# Reshaping a nanobody against an archaeal HigB toxin

The target was an archaeal HigB family toxin from a type II toxin-antitoxin system.

Target sequence: MEYSLEFDEGWDHYFKKLDKSMKGRVWKKILQLKGNIPSRHLKKGLDFYVSEIGQYRLCYKIDGKKMAKTIYFVGTHKEYEKWLGI

Starting nanobody, numbered sequentially along the chain: QVQLVESGGGLVQAGGSLRLSCAASGAISSLESVTWFRQAPGKEREFVAAVALEIGGTTYLPSVKGRFTISRDNAKNTVYLQMSSLKPEDTAVYYCGGSREPLWRGEEYIDYWGQGTQVTVSS

Folding the sequences together gives this model.
Amino acid sequence: MEYSLEFDEGWDHYFKKLDKSMKGRVWKKILQLKGNIPSRHLKKGLDFYVSEIGQYRLCYKIDGKKMAKTIYFVGTHKEYEKWLGI
Amino acid sequence: QVQLVESGGGLVQAGGSLRLSCAASGAISSLESVTWFRQAPGKEREFVAAVALEIGGTTYLPSVKGRFTISRDNAKNTVYLQMSSLKPEDTAVYYCGGSREPLWRGEEYIDYWGQGTQVTVSS
């Protein structure tokens, strides 16, 4: 059973900053998200899941009722902390 | 080189439906995404919906989400925009664009453009 994928309205802003090699690595990770893979949920009060791609963080939400994942953010660890407000 | 040809536009009453088609030909293996834009008279061309071809992921302009559905037919190399619950403010020329990257919200990302198809929604 596969998840459908959606991209948040702001996705382009973050993805366009990546170089070609990293865009490819991120895209491969996103393709894996269509499956039922182990996903790390962020702490209480932050309703996101995160995957690590080297120094980069990919953040998304999961709607199990709709079988959908929505991708919101990708960036370096520093950018991720700033995006989260921590 | 990629050619994109839109079809399916026309005149429809508010509340009605239309399905737009974007048929791709040529070096289509280079496409990573297909995007629908629209341009109403006197306005900037605006993003409507996109699909990332490899993974099937989609994104929509918030005002059309739930009313419009982007999909594709792999066998025919065609992307569709199913439009439902149409409103007069949806009146525009609709363009399909092809990109060699999965980036879609700006015109600057689009490498290939179709000719456009007129959609007119009467009140």

All structures and binding effects described here were predicted by computer rather than measured in a laboratory.

## 1. Pro102 to Leu

The first candidate changed Pro102 to Leu in the binder's CDR3 loop, where proline rested against target Phe15 and Trp27. The modelled interface deteriorated. Leucine kept those partners, but binder Leu103 lost target Phe15 and binder Trp104 lost a hydrogen bond to target Asp12, suggesting that this version of the loop accommodated it poorly. The starting design remained the template, the best design so far and the basis for the next change.

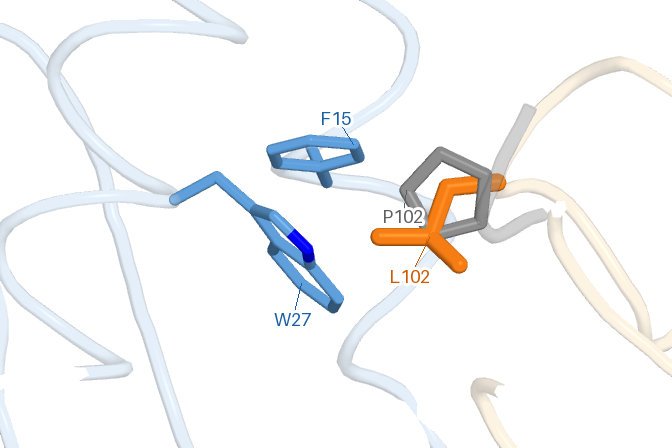
Pro102 to Leu, with the old side chain in gray, the new one in orange, and target Phe15 and Trp27 in blue. In every panel, a dashed line is a polar contact in that particular model; some don't hold up in repeat predictions, and the text doesn't count them.

## 2. Ser33 to Ala and Leu103 to Phe

Binder Ser33, in CDR1, had no lasting target contact, while Leu103 lay against target Asp12, Phe15 and Lys16. Changing them to Ala and Phe was predicted to diminish binding. Ala33 stayed out of contact, and the new ring traded target Asp12 for Lys23. Binder Glu101 lost its salt bridge to that lysine and binder Trp104 its backbone hydrogen bond to target Asp12, which may explain the cost.

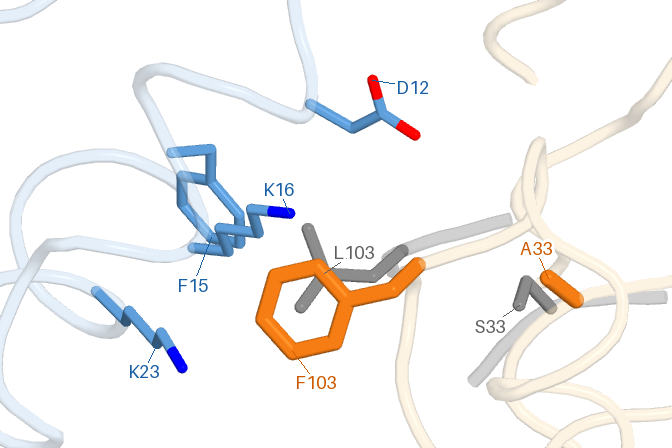
Leu103 to Phe and Ser33 to Ala, with target Asp12, Phe15, Lys16 and Lys23.

## 3. Trp104 to Leu and Gly106 to Asn

In CDR3, Trp104 touched target Phe7 and Trp11 and hydrogen bonded to Asp12, whereas binder Gly106 had no stable partner. With Leu and Asn in their places, the modelled interface improved, and this candidate became the template.

Leu104 kept target Phe7 and the backbone bond to Asp12, which the new asparagine only grazed. Binder Arg105 gained a salt bridge to target Glu9, although it and Leu103 gave up other contacts. A smaller residue at 104 may have let the loop settle differently, but neither change was tested alone.

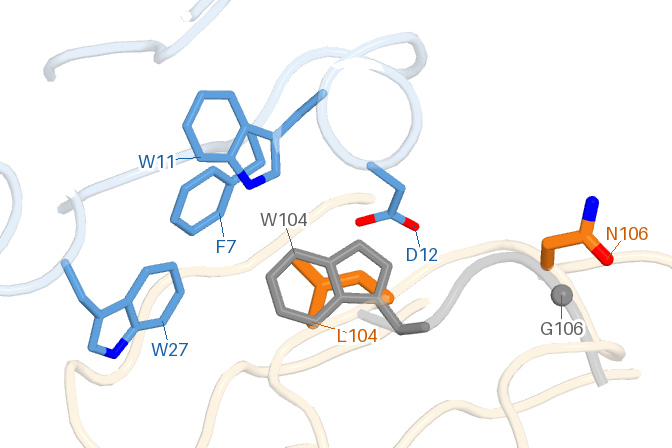
Trp104 to Leu and Gly106 to Asn, with target Phe7, Trp11, Asp12 and Trp27.

## 4. Thr59 to Tyr and Tyr109 to Phe

Thr59, in the binder's CDR2, touched target Phe7 and hydrogen bonded to its backbone, while CDR3's Tyr109 leaned on target Asp12 and Lys16. Changing them to Tyr and Phe was predicted to diminish binding sharply. The nanobody could no longer be placed reliably, so both extra bulk at 59 and the missing hydroxyl at 109 remained possible causes.

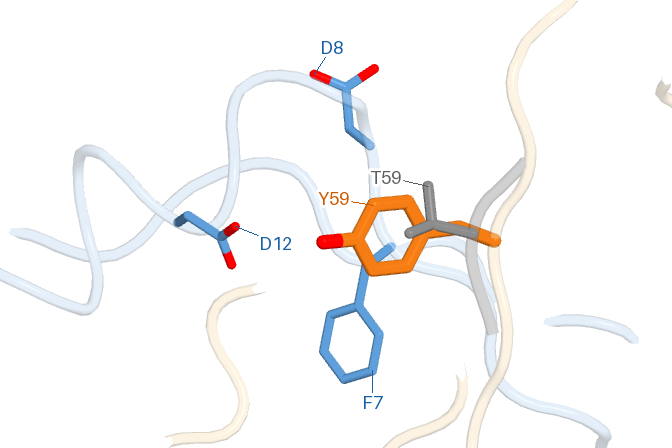
Thr59 to Tyr, overlaid on the template's pose, with target Phe7, Asp8 and Asp12.

## 5. Glu54 to Phe and Thr58 to Tyr

This candidate put aromatic rings at two CDR2 positions. Glu54 had hydrogen bonded to target Trp27, and Thr58 had paired backbone to backbone with target Leu5 and Phe7. The modelled interface deteriorated. Tyr58 preserved the pairing, but Phe54 found no lasting partner, and binder Ala52 and Ile55 lost target Trp27 and Leu31, respectively. These losses apparently outweighed new contacts in CDR3.

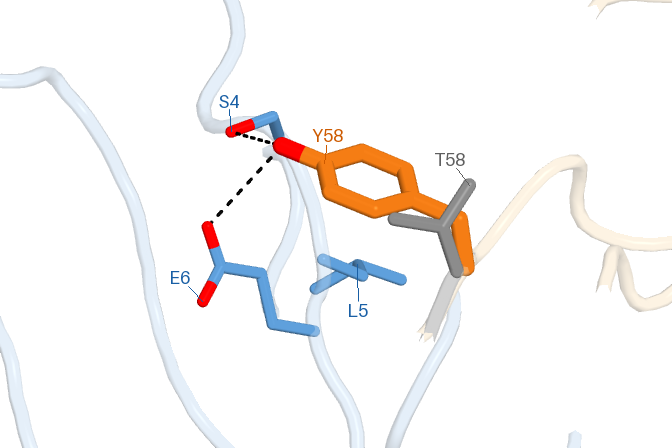
Thr58 to Tyr, with target Ser4, Leu5 and Glu6.

## 6. Gly57 to Leu and Tyr109 to Ile

Binder Gly57 only brushed target Leu5 and Phe7, and Tyr109 lay against target Asp12 and Lys16. Substituting Leu and Ile was predicted to diminish binding greatly, and no dependable bound arrangement emerged. Glycine has no side chain and allows unusual backbone angles, either of which might matter beside the paired strand, though the lost tyrosine could also have contributed.

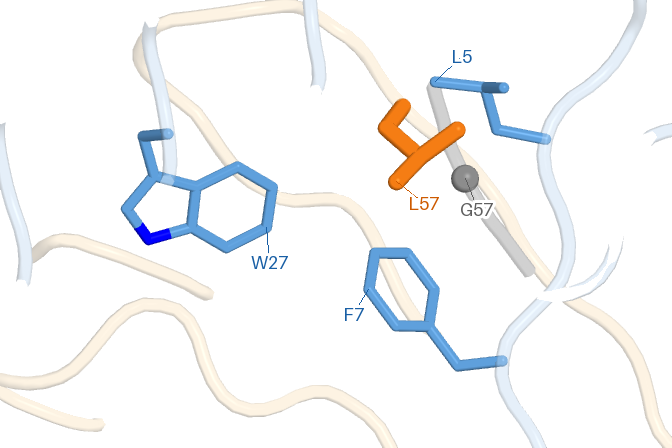
Gly57 to Leu, with target Leu5, Phe7 and Trp27.

## 7. Thr59 to His and Arg105 to Asn

Binder Thr59 engaged target Phe7, while Arg105 formed a salt bridge with target Glu9 and a backbone hydrogen bond with Asp12. With His and Asn there, the modelled interface deteriorated badly. His59 kept the bond to the backbone of target Phe7 but packed against Glu9 instead. Asn105 reached that glutamate's backbone without pairing with its charge, and binder Glu54 lost its bond to target Trp27. Removing the long, positive arginine was plausibly part of the cost.

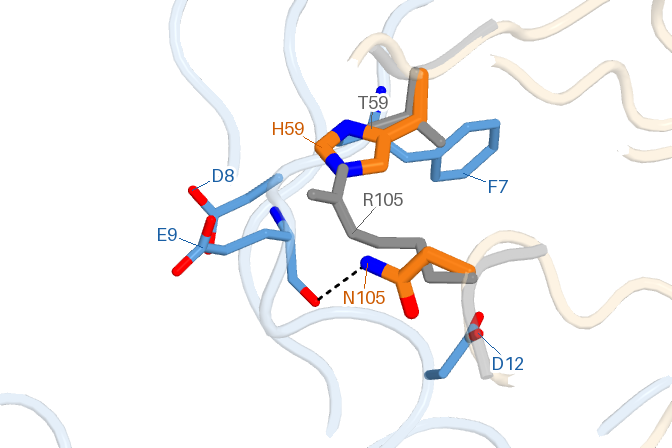
Arg105 to Asn and Thr59 to His, with target Phe7, Asp8, Glu9 and Asp12.

## 8. Glu54 to Thr and Glu101 to His

Two binder glutamates changed here: Glu54, hydrogen bonded to target Trp27, became Thr, and Glu101, salt bridged to target Lys23, became His. The pair was predicted to diminish binding. Thr54 scarcely reached the tryptophan, His101 held no partner, and binder Tyr109 lost target Asp12 and Lys16. Glutamate's reach and negative charge probably suited at least one of these sites better.

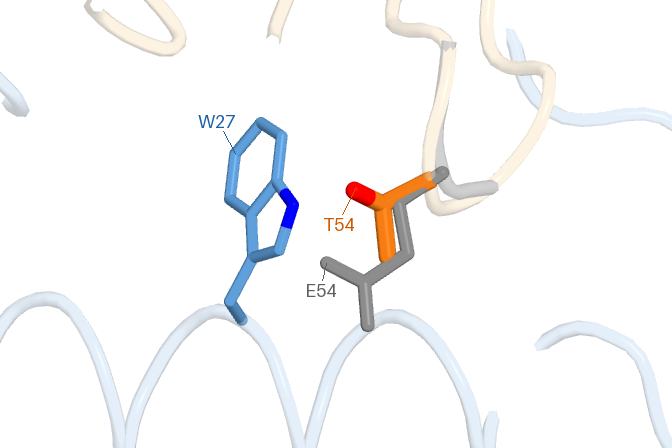
Glu54 to Thr, with target Trp27.

## 9. Gly57 to Gln and Arg105 to Gln

Glutamine replaced both binder Gly57, which skimmed target Leu5 and Phe7, and binder Arg105, which held target Glu9 and Asp12. The modelled interface deteriorated severely, leaving the nanobody's position uncertain. Crowding near the strand and loss of the positive charge were both plausible causes, but there were no reliable contacts to distinguish them.

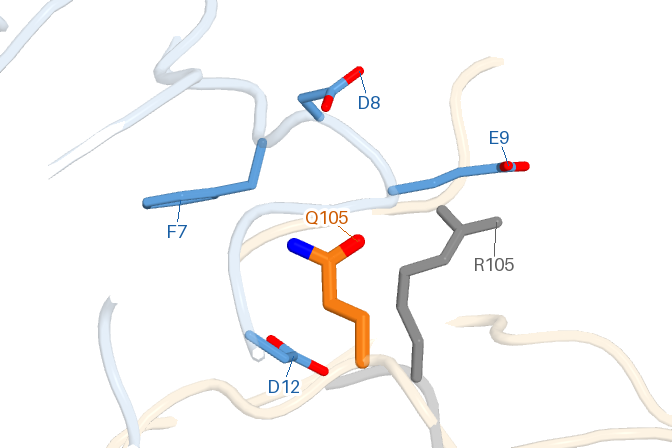
Arg105 to Gln, with target Phe7, Asp8, Glu9 and Asp12.

## 10. Thr58 to Arg and Leu103 to Lys

Positive side chains replaced binder Thr58, whose backbone paired with target Leu5 and Phe7, and binder Leu103, which touched target Asp12 and Lys16. This was predicted to diminish binding steeply, and no convincing complex formed. Lysine may have been a poor substitute for a hydrophobic residue so near target Lys16, although its effect could not be separated from the arginine's.

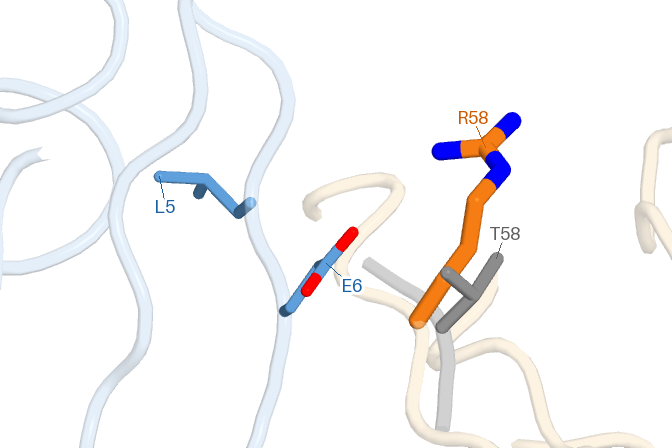
Thr58 to Arg, with target Leu5 and Glu6.

## 11. Ile55 to Phe and Pro102 to Phe

Binder Ile55 nestled among target Leu5, Phe7, Trp27 and Leu31, and Pro102 met target Phe15 and Trp27. When both became Phe, the modelled interface deteriorated markedly. Phe55 lost the target's strand residues Leu5 and Phe7 and picked up Ile30 on the helix. Phe102 touched target Phe7, Trp11 and Phe15, while binder Glu54 lost its bond to target Trp27. The rings may have been too bulky for this shared hydrophobic surface.

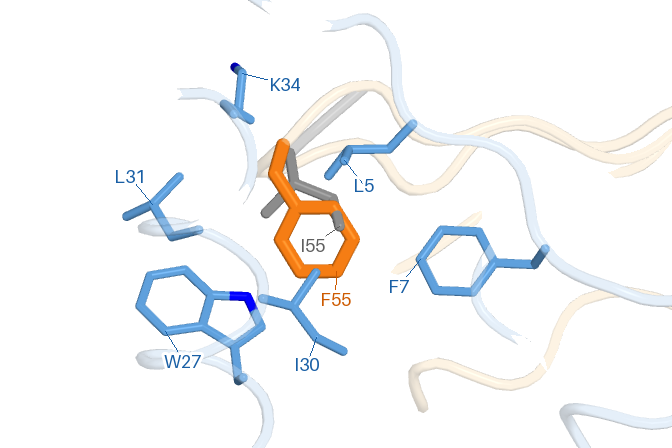
Ile55 to Phe, with target Leu5, Phe7, Trp27, Ile30, Leu31 and Lys34.

## 12. Thr59 to Val and Tyr109 to Asp

Valine replaced binder Thr59, which bonded to the backbone of target Phe7, and aspartate replaced binder Tyr109, which covered target Asp12 and Lys16. The changes were predicted to diminish binding heavily, with no trustworthy placement of the nanobody. Valine resembles threonine but lacks its hydroxyl, and aspartate would bring negative charge toward target Asp12, so either could have been responsible.

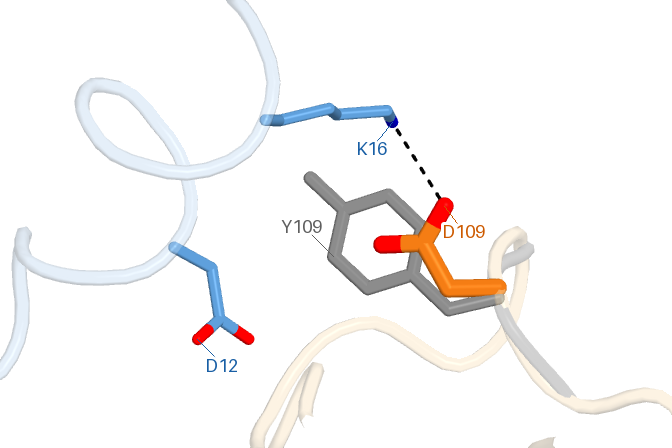
Tyr109 to Asp, with target Asp12 and Lys16.

## 13. Gly57 to Val and Tyr109 to Leu

Binder Gly57, lightly touching target Leu5 and Phe7, became Val, and Tyr109, resting on target Asp12 and Lys16, became Leu. The modelled interface deteriorated greatly. Val57 reached target Phe7, Trp27 and Leu31, but the nanobody shifted, and its Ile55 lost target Leu5 and a backbone bond to Lys34. Leu109 retained only target Asp12. The valine's new packing seemed to come at the price of displacing its neighbours.

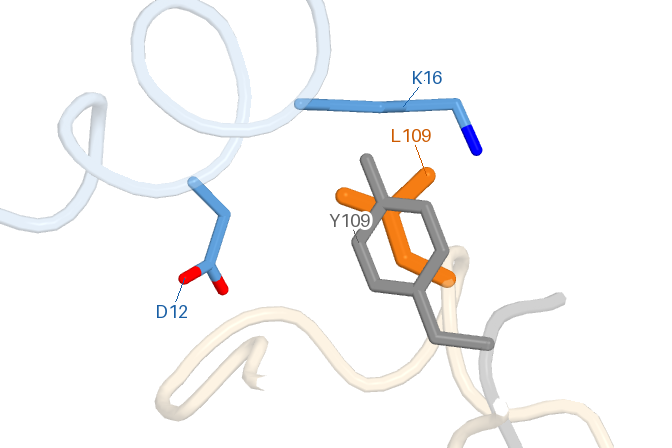
Tyr109 to Leu, with target Asp12 and Lys16.

## 14. Arg105 to Thr

This candidate changed only binder Arg105, which lay along target Glu9 and paired with its charge. Threonine was predicted to diminish binding strongly. It kept the backbone bond to target Asp12 and added a side-chain bond there, but lost Glu9. Binder Pro62 now touched that glutamate, yet the new contacts apparently could not replace arginine's reach and charge.

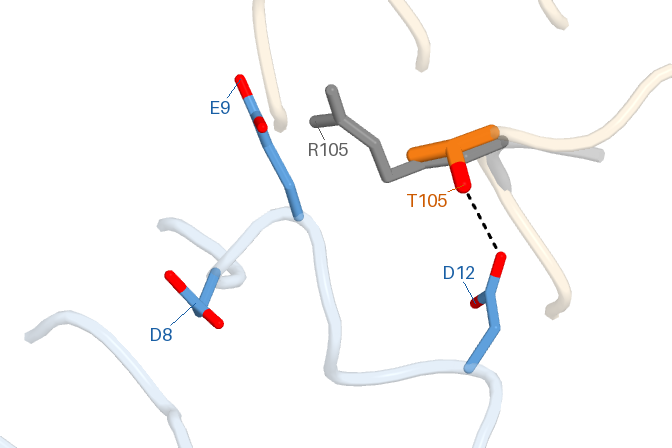
Arg105 to Thr, with target Asp8, Glu9 and Asp12.

## 15. Pro102 to Leu and Leu103 to Phe

Binder Pro102, against target Phe15 and Trp27, became Leu, and binder Leu103, against target Asp12 and Lys16, became Phe. Together the changes were predicted to boost binding, and both entered the template.

Leu102 now packed against target Phe7, Trp11 and Phe15 and made a backbone hydrogen bond to Trp11. Phe103 added target Phe15, and binder Leu104 reached target Trp11, although CDR2 gave up some contacts. Both changes had appeared in unsuccessful candidates while the binder still carried Trp104 and Gly106, so they probably depended on each other, on the remodelled loop, or on both.

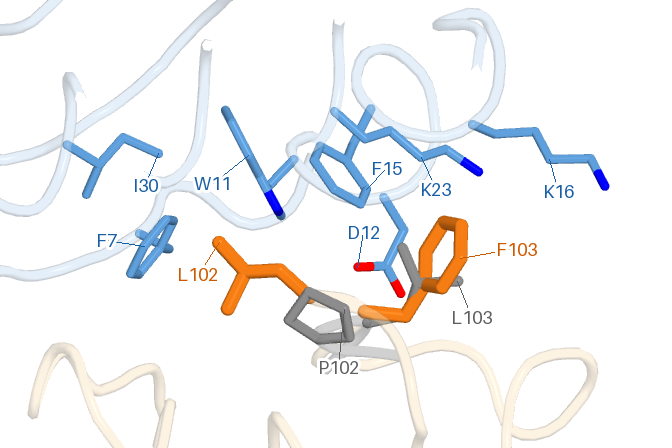
Pro102 to Leu and Leu103 to Phe, with target Phe7, Trp11, Asp12, Phe15 and Lys16.

## 16. Leu102 to His and Arg105 to Ser

Binder Leu102 sat against target Phe7, Trp11 and Phe15, and Arg105 still touched target Glu9 and bonded to Asp12. With His and Ser in their places, the modelled interface deteriorated sharply. His102 kept target Phe15 and hydrogen bonded to Trp27 but left Phe7 and Trp11, while Ser105 lost target Glu9. A polar ring may suit that aromatic patch poorly, though losing arginine had already proved costly alone.

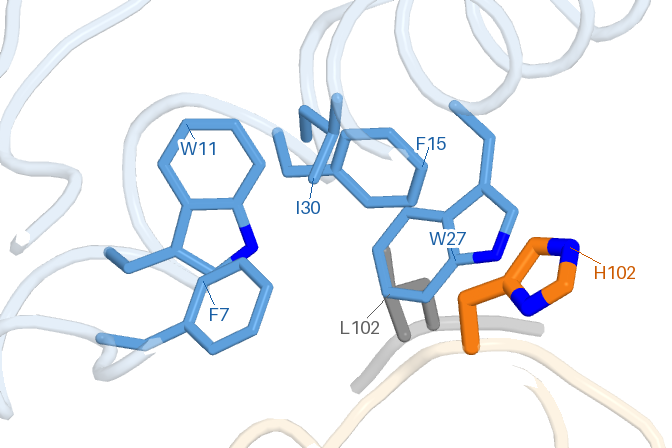
Leu102 to His, with target Phe7, Trp11, Phe15, Trp27 and Ile30.

## 17. Ile55 to Phe and Thr58 to Ile

In this template, binder Ile55 touched target Leu5, Trp27 and Ile30, and Thr58 paired with the backbone of target Leu5 and Phe7. Changing them to Phe and Ile was predicted to diminish binding greatly. Phe55 added target Leu31, but Ile58 lost the backbone bond to target Phe7. Either change might have disturbed the strand pairing, which seemed to matter more than the extra packing.

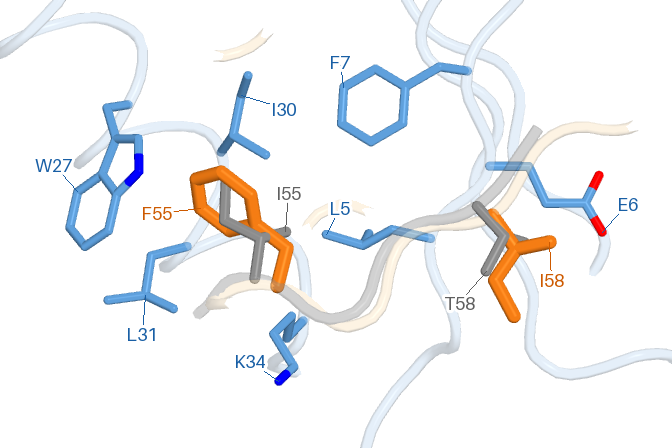
Ile55 to Phe and Thr58 to Ile, with target Leu5, Phe7, Trp27, Ile30 and Leu31.

## 18. Gly57 to His

Histidine replaced binder Gly57, which made only glancing contact with target Leu5 and Phe7. The modelled interface deteriorated severely, and the nanobody had no well-defined position. This isolated change agreed with the candidates carrying Leu, Gln or Val here, suggesting that the site needed glycine's small size or backbone freedom.

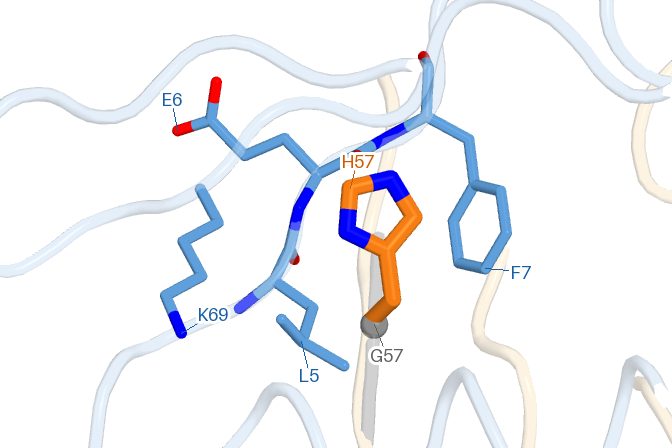
Gly57 to His, overlaid on the template's pose, with target Leu5, Glu6, Phe7 and Lys69.

## 19. Ser33 to Ala

Binder Ser33, with no persistent target contact, became Ala, this time alone. The change was predicted to boost binding and was kept. Ala33 made no lasting contact either, but neighbouring binder Glu32 gained a hydrogen bond to target Trp27. The effect was presumably indirect, perhaps a small adjustment of CDR1 once the hydroxyl was gone.

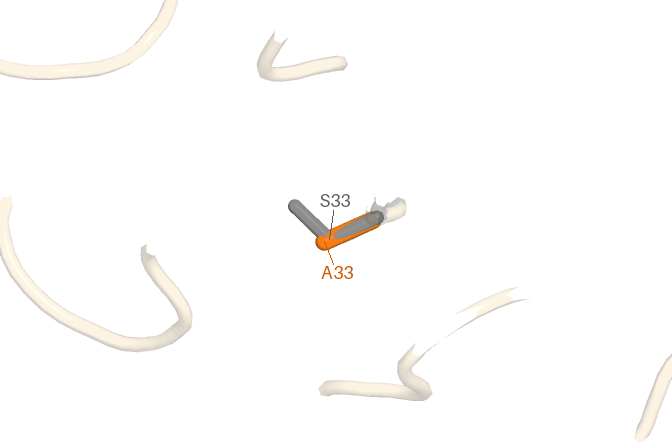
Ser33 to Ala, with no target residue near enough to be shown.

## What this target wants from a binder

Candidate 19 was the best overall, carrying Ser33 to Ala, Pro102 to Leu, Leu103 to Phe, Trp104 to Leu and Gly106 to Asn. Its modelled interface was greatly improved over the start and was predicted with confidence.

Final sequence: QVQLVESGGGLVQAGGSLRLSCAASGAISSLEAVTWFRQAPGKEREFVAAVALEIGGTTYLPSVKGRFTISRDNAKNTVYLQMSSLKPEDTAVYYCGGSRELFLRNEEYIDYWGQGTQVTVSS

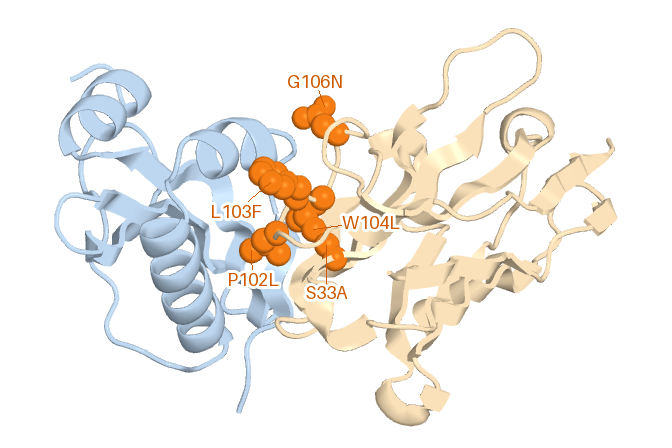
The final complex, with the target in pale blue, the binder in pale orange and the changed side chains as orange spheres.

In CDR2, the predictions favored backbone pairing between binder Thr58 and target Leu5 and Phe7, flanked by glycine at 57 and a hydrogen-bonding threonine at 59. They also favored keeping isoleucine at 55 against target Trp27 and Ile30, and glutamate at 54 beside that tryptophan.

In CDR3, they favored a hydrophobic run of Leu102, Phe103 and Leu104 over target Phe7, Trp11 and Phe15. Around it, binder Glu101 paired with target Lys23, the long Arg105 reached target Glu9, and Tyr109 covered target Asp12 and Lys16, while the loop's backbone bonded to that aspartate.

The predictions argued most directly against enlarging binder Gly57 or replacing Arg105. Aromatic rings in CDR2, polar residues at 102 or 103 and substitutes for Tyr109 also fared poorly, though always alongside another change. The favored residues at 33, 102 and 103 all appeared first in rejected candidates, so a change can be worth revisiting once the surrounding loops have been altered.